The target was an NlpC/P60 domain-containing protein from Alphaproteobacteria.

Target sequence: MIERGQIIESARGWIGTRWQHQGRSRAGGVDCLGLIVMVAREAGLPMRDVTTYRRRQDGRQLLSGIHRQLENIPTTNWKEGDIGVFKESSFPIHVGFLGLQDGVPTVIHAHARRRQVIEEPLAVYGAPFLVFSLPEVK

Starting nanobody, numbered sequentially along its chain: QLQLVESGGGLVQAGGSLRLSCTASGSTEAMGWFRQGPGKEREFVASIYVPKDVTYYADSVKGRFTISRDNAKNTLYLQMNSLKSEDTAVYYCAAIGENAINFRFGHWGKGTRVTVSS

Predicted complex (target, then binder):
């Protein structure tokens, strides 16, 4: 059982890491799913990586992998450390960790145009249309 | 350098009202109020996401305090109504600058003291 604060602290430890398509390391970078996978690994949580997606393709494979492994949560009931799923113009499915920073809802995510992992307000980025929880978090 | 200057603190009777102001010298992505009461850790009070005026409040002040902003004057306000003795604190204005990657309040004013007495 992992505390949600530990998930968020791990995710925040990735801020500044380079964006890289299908990257899965601090040195080589991460993409949006890569951040989720690496944070789960750091927490010792069971999450299988999905590597069958490509740039500018339908996000079905990414979303299917998430649905198989994670618990779907109502979008109005998320807590820190949950995973938001977003629509994006360049990549139809995007994911990131949902957080709270001094009362402000945020997303921590690998942002392709910003070329790195950032944390920014949901009001800037947009609301998630699906939310999932990592297994065995409290 | 982003500068934050608070004003409006003072002595007020319980049940009374007070309005705090904070003027920022440059652009901000978010502004907020924090407070530190005697013998306590600094705690969040209220914040506003500047581009869209989206507001957030600590549960202890909801319904009594209102955060707002005058974009033309680059000034943040905190209207405090129905004041209680537990609202006695030094109130700090804080801000997040534009293009921050970590969205953390990193700019702080010197604080303004609010004392609520009977």
């Amino acid at each position: 059982m992992i505390e949600r604060g530990q998930i968020i602290e791990s995710a925040r430890g990735w801020i500044g890491t380079r964006w890289q398509h299908q990257g899965r390391s601090r040195a080589g970078g991460v993409d949006c799913l890569g951040l989720i996978v690496m944070v789960a690994r750091e927490a010792g949580l069971p999450m299988r990586d999905v590597t069958t997606y490509r740039r500018r393709q339908d996000g079905r494979q990414l979303l299917s992998g998430i649905h198989r492994q994670l618990e779907n949560i109502p979008t109005t009931n998320w807590k820190e450390g949950d995973i938001g799923v977003f629509k994006e113009s360049s990549f139809p499915i995007h994911v990131g960790f949902l957080g709270l920073q001094d009362g402000v809802p945020t997303v921590i995510h690998a942002h392709a145009r910003r070329r790195q992992v950032i944390e920014e307000p949901l009001a800037v980025y947009g609301a998630p249309f699906l939310v999932f929880s990592l297994p065995e978090v409290k | 350098q982003l500068q934050l200057v608070e004003s409006g603190g003072g002595l007020v009777q319980a049940g009374g009202s007070l309005r705090l102001s904070c003027t920022a010298s440059g652009s901000t992505e978010a502004m907020g109020w924090f407070r530190q009461g005697p013998g306590k850790e600094r705690e969040f009070v209220a914040s506003i996401y500047v581009p869209k005026d989206v507001t957030y409040y600590a549960d202890s002040v909801k319904g009594r305090f209102t955060i707002s902003r005058d974009n033309a004057k680059n000034t943040l306000y905190l209207q405090m109504n129905s004041l209680k003795s537990e609202d006695t604190a030094v109130y700090y204005c804080a801000a997040i600058g534009e293009n921050a990657i970590n969205f953390r309040f990193g700019h702080w004013g010197k604080g303004t003291r609010v004392t609520v007495s009977s």

All structures and binding outcomes here were computed, and none was measured.

## Step 1: positions 49 and 104

There was reason to expect that Y to F at position 49, with R to P at position 104, weakened binding. Binder Y49 had rested against target P121 and V124, while binder R104 grazed target Q101. The variant could not be placed reliably. Either the missing hydroxyl or proline's backbone constraint may have mattered, and the starting design remained the baseline.

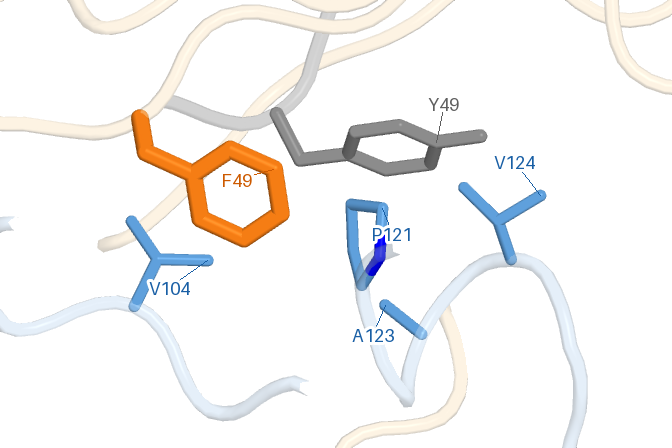
Y to F at position 49, with the old side chain gray, the new one orange, and target V104, P121, A123 and V124 blue. Each close-up shows one of several predicted models, with close polar atoms joined by dashes; the description keeps to bonds found in a majority of the models.

## Step 2: position 100

With A to E at position 100, predicted affinity sank below the baseline. Binder A100 had only brushed target R114. Glutamate might seem a natural partner for that arginine, but no dependable binding arrangement emerged, so a nearby opposite charge was apparently not enough.

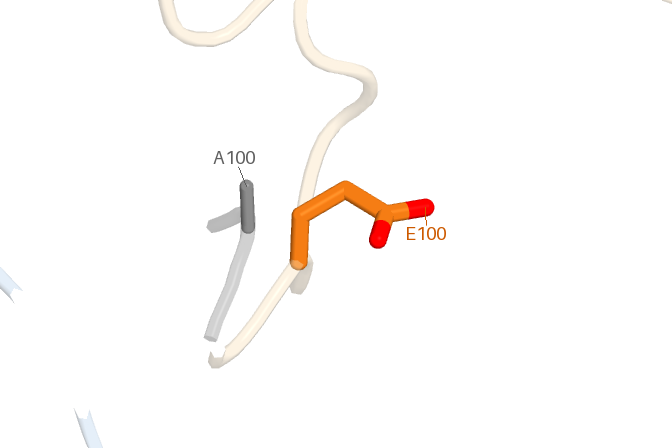
A to E at position 100, with no target residue close enough to draw.

## Step 3: positions 101 and 103

Per the model, I to M at position 101 and F to S at position 103 probably lowered affinity. Binder I101 had contacted target I15 and I118 and paired backbones with E119. Binder F103 had nestled among target Q101, V104, T106, E119 and P121. The variant's placement was uncertain, plausibly because small, polar serine could not fill the ring's space.

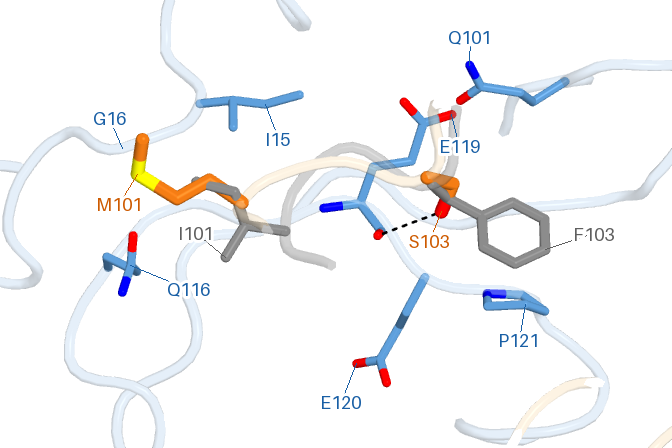
I to M at position 101 and F to S at position 103, near target I15, Q101, E119 and P121.

## Step 4: positions 99 and 102

The binder bearing N to R at both positions 99 and 102 was predicted to engage the target more tightly, and became the baseline. Before and after, binder residue 99 skimmed target R114 and binder residue 102 lay against target I15, so the contacts did not explain the gain.

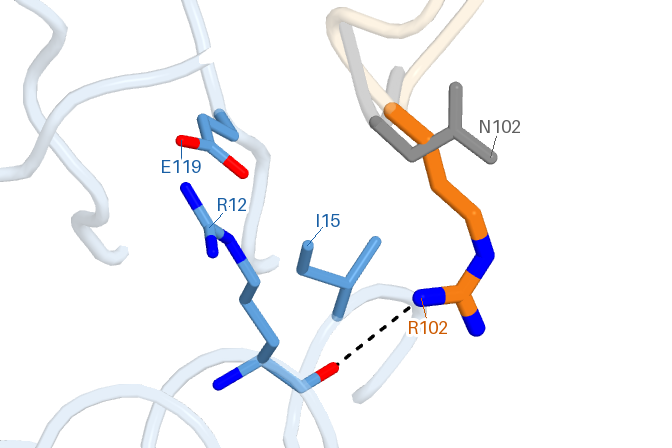
N to R at position 102, beside target R12, I15 and E119.

## Step 5: positions 102 and 105

For R to N at position 102 with F to W at position 105, the predicted outcome was a loss of affinity. Binder R102 had leaned on target I15, and binder F105 on target D102. With no trustworthy complex for the variant, the reversion's effect could not be separated from the larger ring's.

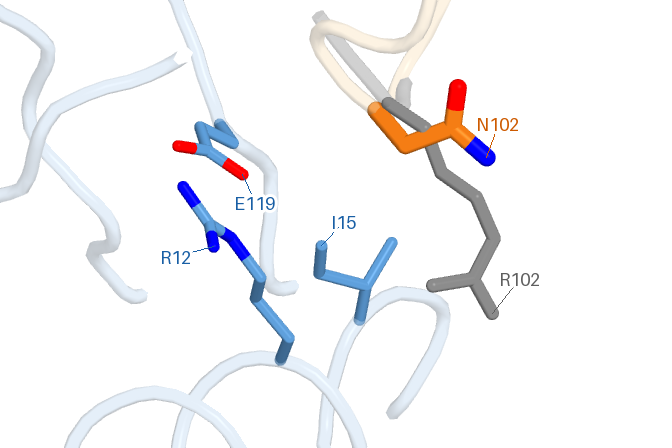
R to N at position 102, beside target R12, I15 and E119.

## Step 6: positions 96 and 98

As for I to V at position 96 and E to R at position 98, modelled binding improved, and both were kept. Neither position touched the target consistently, before or after. However, binder F103 gained a backbone-to-backbone hydrogen bond with target E119, and binder F105 reached target V104, suggesting an indirect effect on the binding loop's shape.

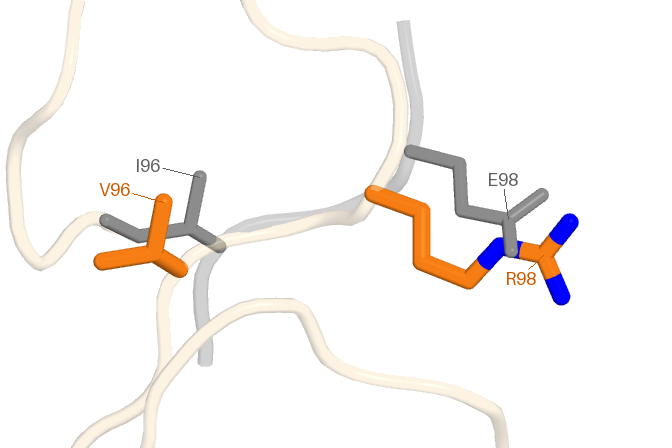
I to V at position 96 and E to R at position 98, with no target residue close enough to draw.

## Step 7: positions 56 and 105

There was reason to expect that Y to V at position 56, with F to K at position 105, made binding much weaker. Binder Y56 had covered target V104 and P105, and binder F105 had met target D102 and V104. The variant found no reliable fit, perhaps because this largely nonpolar patch lost two aromatic partners at once.

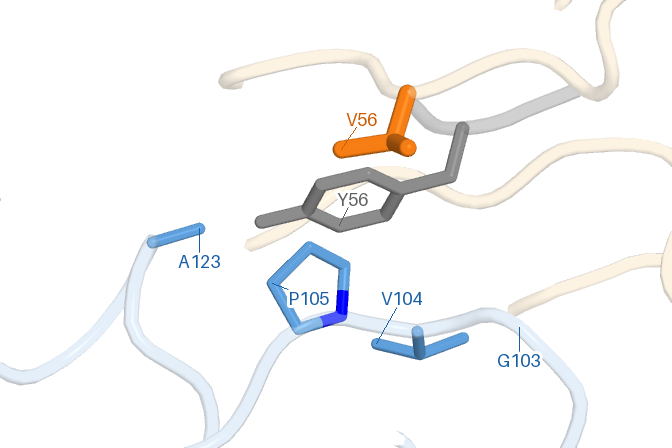
Y to V at position 56, near target G103, V104, P105 and A123.

## Step 8: position 29

With E to Y at position 29, computed affinity fell below the baseline. Binder E29 had scarcely reached target P121, whereas tyrosine settled against it. Aromatic rings often sit well on proline, so the closer contact left the decline unexplained.

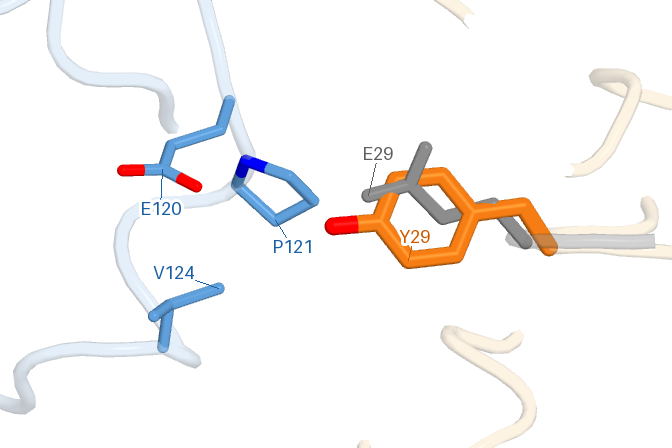
E to Y at position 29, near target E120, P121 and V124.

## Step 9: positions 100 and 106

Per the model, A to P at position 100 and G to S at position 106 probably boosted affinity, and both were carried forward. Proline brushed target E119 as well as R114, while binder residue 106 still made no lasting contact. Binder I101 left target I15, and binder R102 lost a hydrogen bond to the target R12 backbone. Both substitutions restrict backbone freedom, so a stiffer loop may have outweighed these losses.

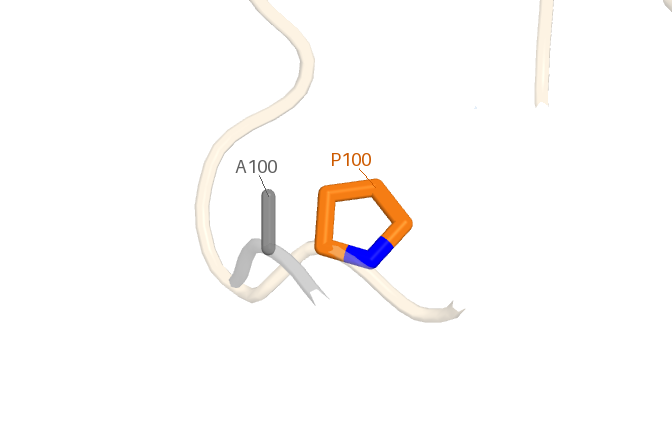
A to P at position 100, with no target residue close enough to draw.

## Step 10: positions 101 and 103

The binder bearing I to H at position 101 and F to I at position 103 was predicted to hold the target far less tightly than the baseline. Both original residues had bonded to the target E119 backbone, and the variant had no convincing placement. If position 103 was responsible, hydrophobicity alone could not replace a broad, flat ring.

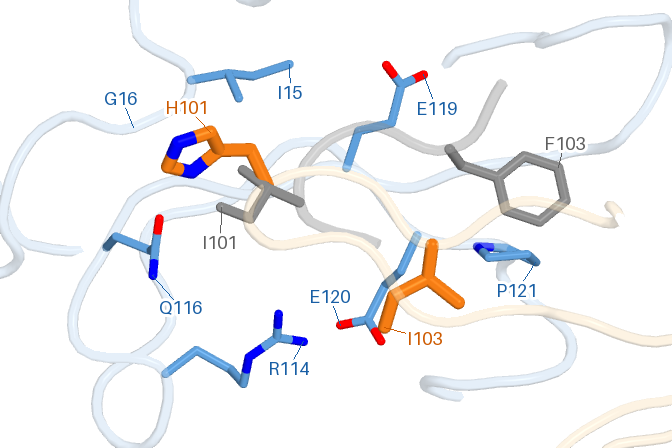
I to H at position 101 and F to I at position 103, near target I15, Q116, E119 and P121.

## Step 11: position 29

For E to Y at position 29, retried on the newer baseline, the predicted outcome was a large gain, and it was kept. Glutamate had made no stable contact, while tyrosine lightly touched target P121 and V124. Binder R99 gained a salt bridge with target E120, and binder I101 regained target I15. Binder F44 shifted from target D102 to V104, and binder K52 lost its hydrogen bonds to the target A123 and V124 backbones.

The contrast with step 8 suggested that tyrosine's value depended on the loop carrying binder P100 and S106.

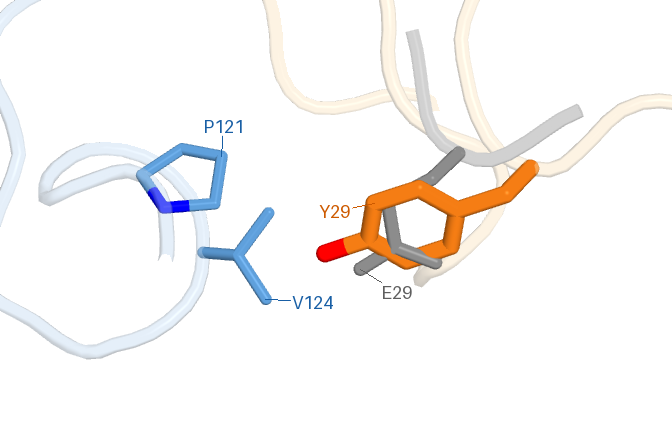
E to Y at position 29, near target P121 and V124.

## Step 12: positions 54 and 102

As for V to T at position 54 and R to N at position 102, predicted binding was essentially unaffected, and the baseline stood. Threonine exchanged valine's packing against target A123 for a hydrogen bond to its backbone. Asparagine kept contact with target I15 but lacked the bond to target R12 that arginine had recovered. These effects may have been small or offsetting.

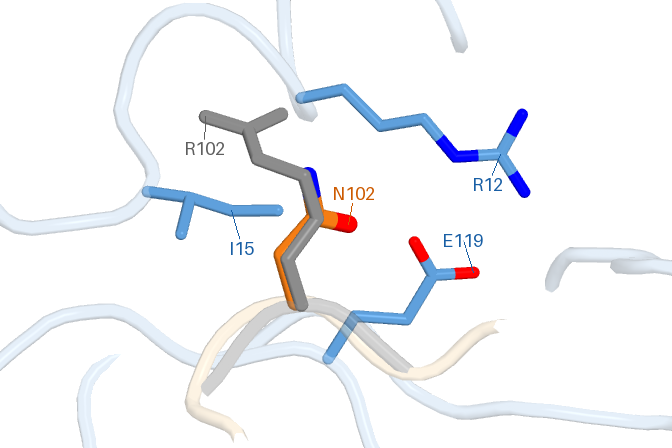
R to N at position 102, beside target R12, I15 and E119.

## Step 13: positions 104 and 105

There was reason to expect that R to K at position 104, with F to Y at position 105, greatly weakened binding. Their contacts with target Q101 and D102 persisted, but binder R99 lost its bridge to target E120 and its proximity to R114, and binder I101 left target Q116. Even conservative substitutions apparently could disturb the rest of the loop.

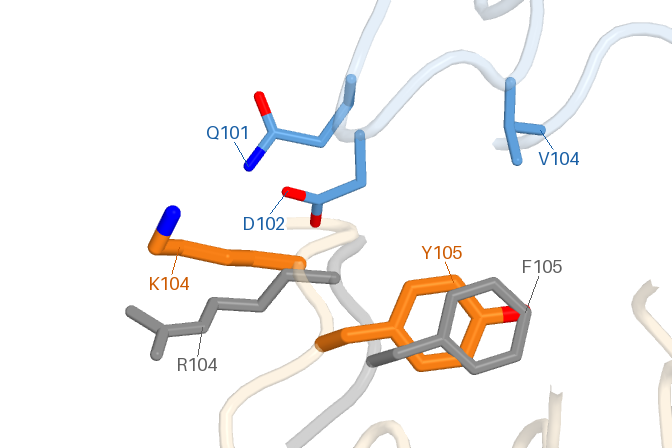
R to K at position 104 and F to Y at position 105, near target Q101, D102 and V104.

## Step 14: position 54

With V to W at position 54, predicted affinity sank far below the baseline. Tryptophan reached target V124 in addition to A123. Yet binder R99 lost its salt bridge, and binder R102 traded its hydrogen bond with target R12 for a close approach of their positive charges. The bulky ring may have nudged the binder out of alignment.

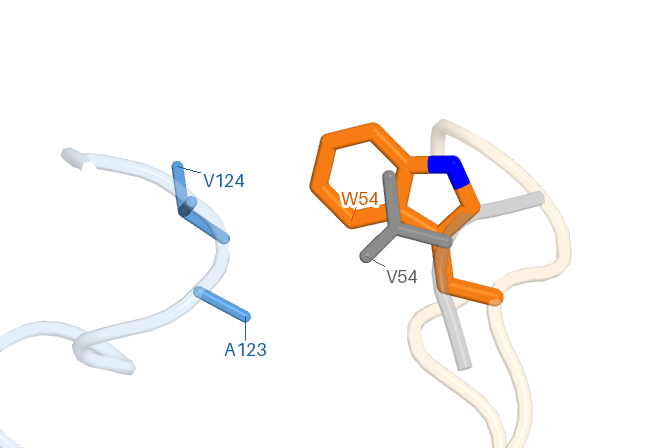
V to W at position 54, beside target A123 and V124.

## Step 15: position 101

Per the model, I to E at position 101 probably left affinity unchanged, and it was not adopted. Packing against target I15, Q116 and I118 vanished, while the backbone bond with target E119 survived. The backbone thus seemed to matter more here than the side chain, pointing to binder position 103 as the likelier cause in steps 3 and 10.

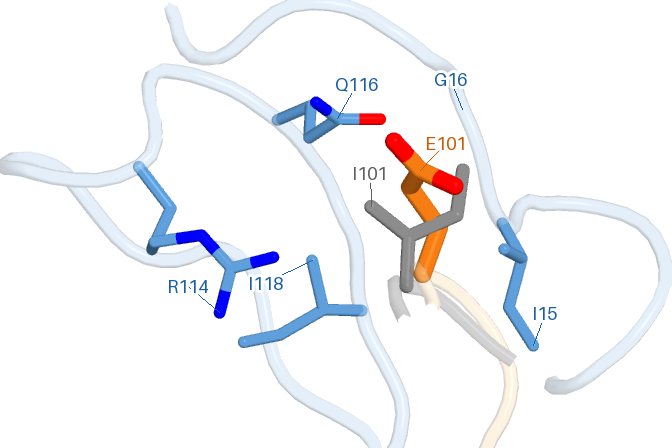
I to E at position 101, near target I15, R114, Q116 and I118.

## Step 16: positions 99 and 104

The binder bearing R to F at position 99 and R to K at position 104 was expected to bind about as tightly as the baseline, which stayed. Phenylalanine made no lasting contact, removing both the attraction to target E120 and a possibly offsetting repulsion from target R114. Lysine only skimmed target Q101 and D102. Its tolerance here cast suspicion on binder Y105 in step 13.

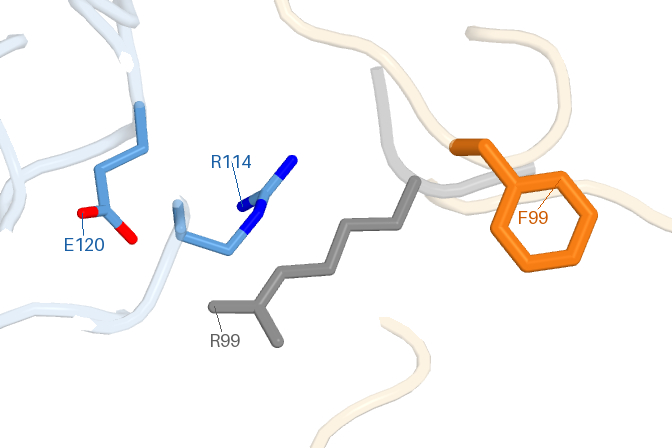
R to F at position 99, near target R114 and E120.

## Step 17: positions 49 and 103

For Y to L at position 49 with F to M at position 103, the predicted outcome was a large loss of affinity. Leucine retained target P121 but lost V104. Methionine added target E120 but gave up V104 and the backbone bond with E119. Binder F44 also left target V104, although binder Y56 reached it, and the salt bridge disappeared. Aliphatic chains seemed poor replacements for these rings, though neither substitution was tested alone.

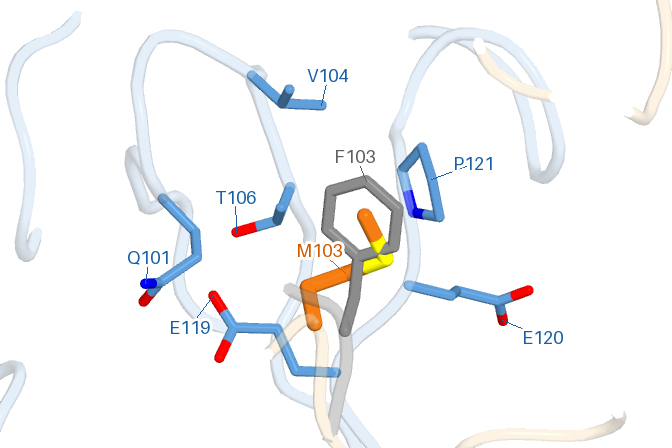
F to M at position 103, among target Q101, V104, T106, E119, E120 and P121.

## What the predictions favored

The best design came from step 11 and was predicted to bind far more strongly than the start, with a confidently modelled interface. It carried Y29, V96, R98, R99, P100, R102 and S106.

Final sequence: QLQLVESGGGLVQAGGSLRLSCTASGSTYAMGWFRQGPGKEREFVASIYVPKDVTYYADSVKGRFTISRDNAKNTLYLQMNSLKSEDTAVYYCAAVGRRPIRFRFSHWGKGTRVTVSS

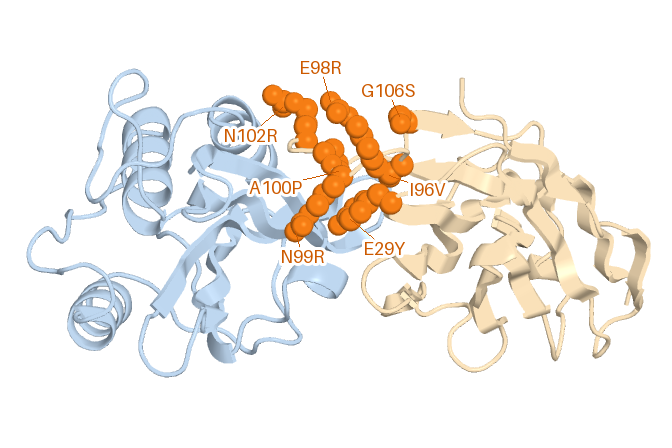
The final complex, with the target pale blue, the binder pale orange and side chains differing from the start as orange spheres.

The predictions favored a binder loop whose residues 101 and 103 paired backbones with target E119, supported by aromatic side chains. Binder F103 lay among target V104, T106 and P121, and binder Y49 covered target P121 and V124. Binder F34, F44, Y56 and F105 lined the target stretch from D102 to P105.

They also favored binder V96 with R98 and P100 with S106, probably for loop shape, and Y29 once the latter pair was present. Binder R99 and R102 helped together, although the side chains at 99, 101 and 102 appeared replaceable. The predictions argued against bulk at binder position 54, glutamate at 100, and every tested combination that altered the rings at 49, 56, 103 or 105.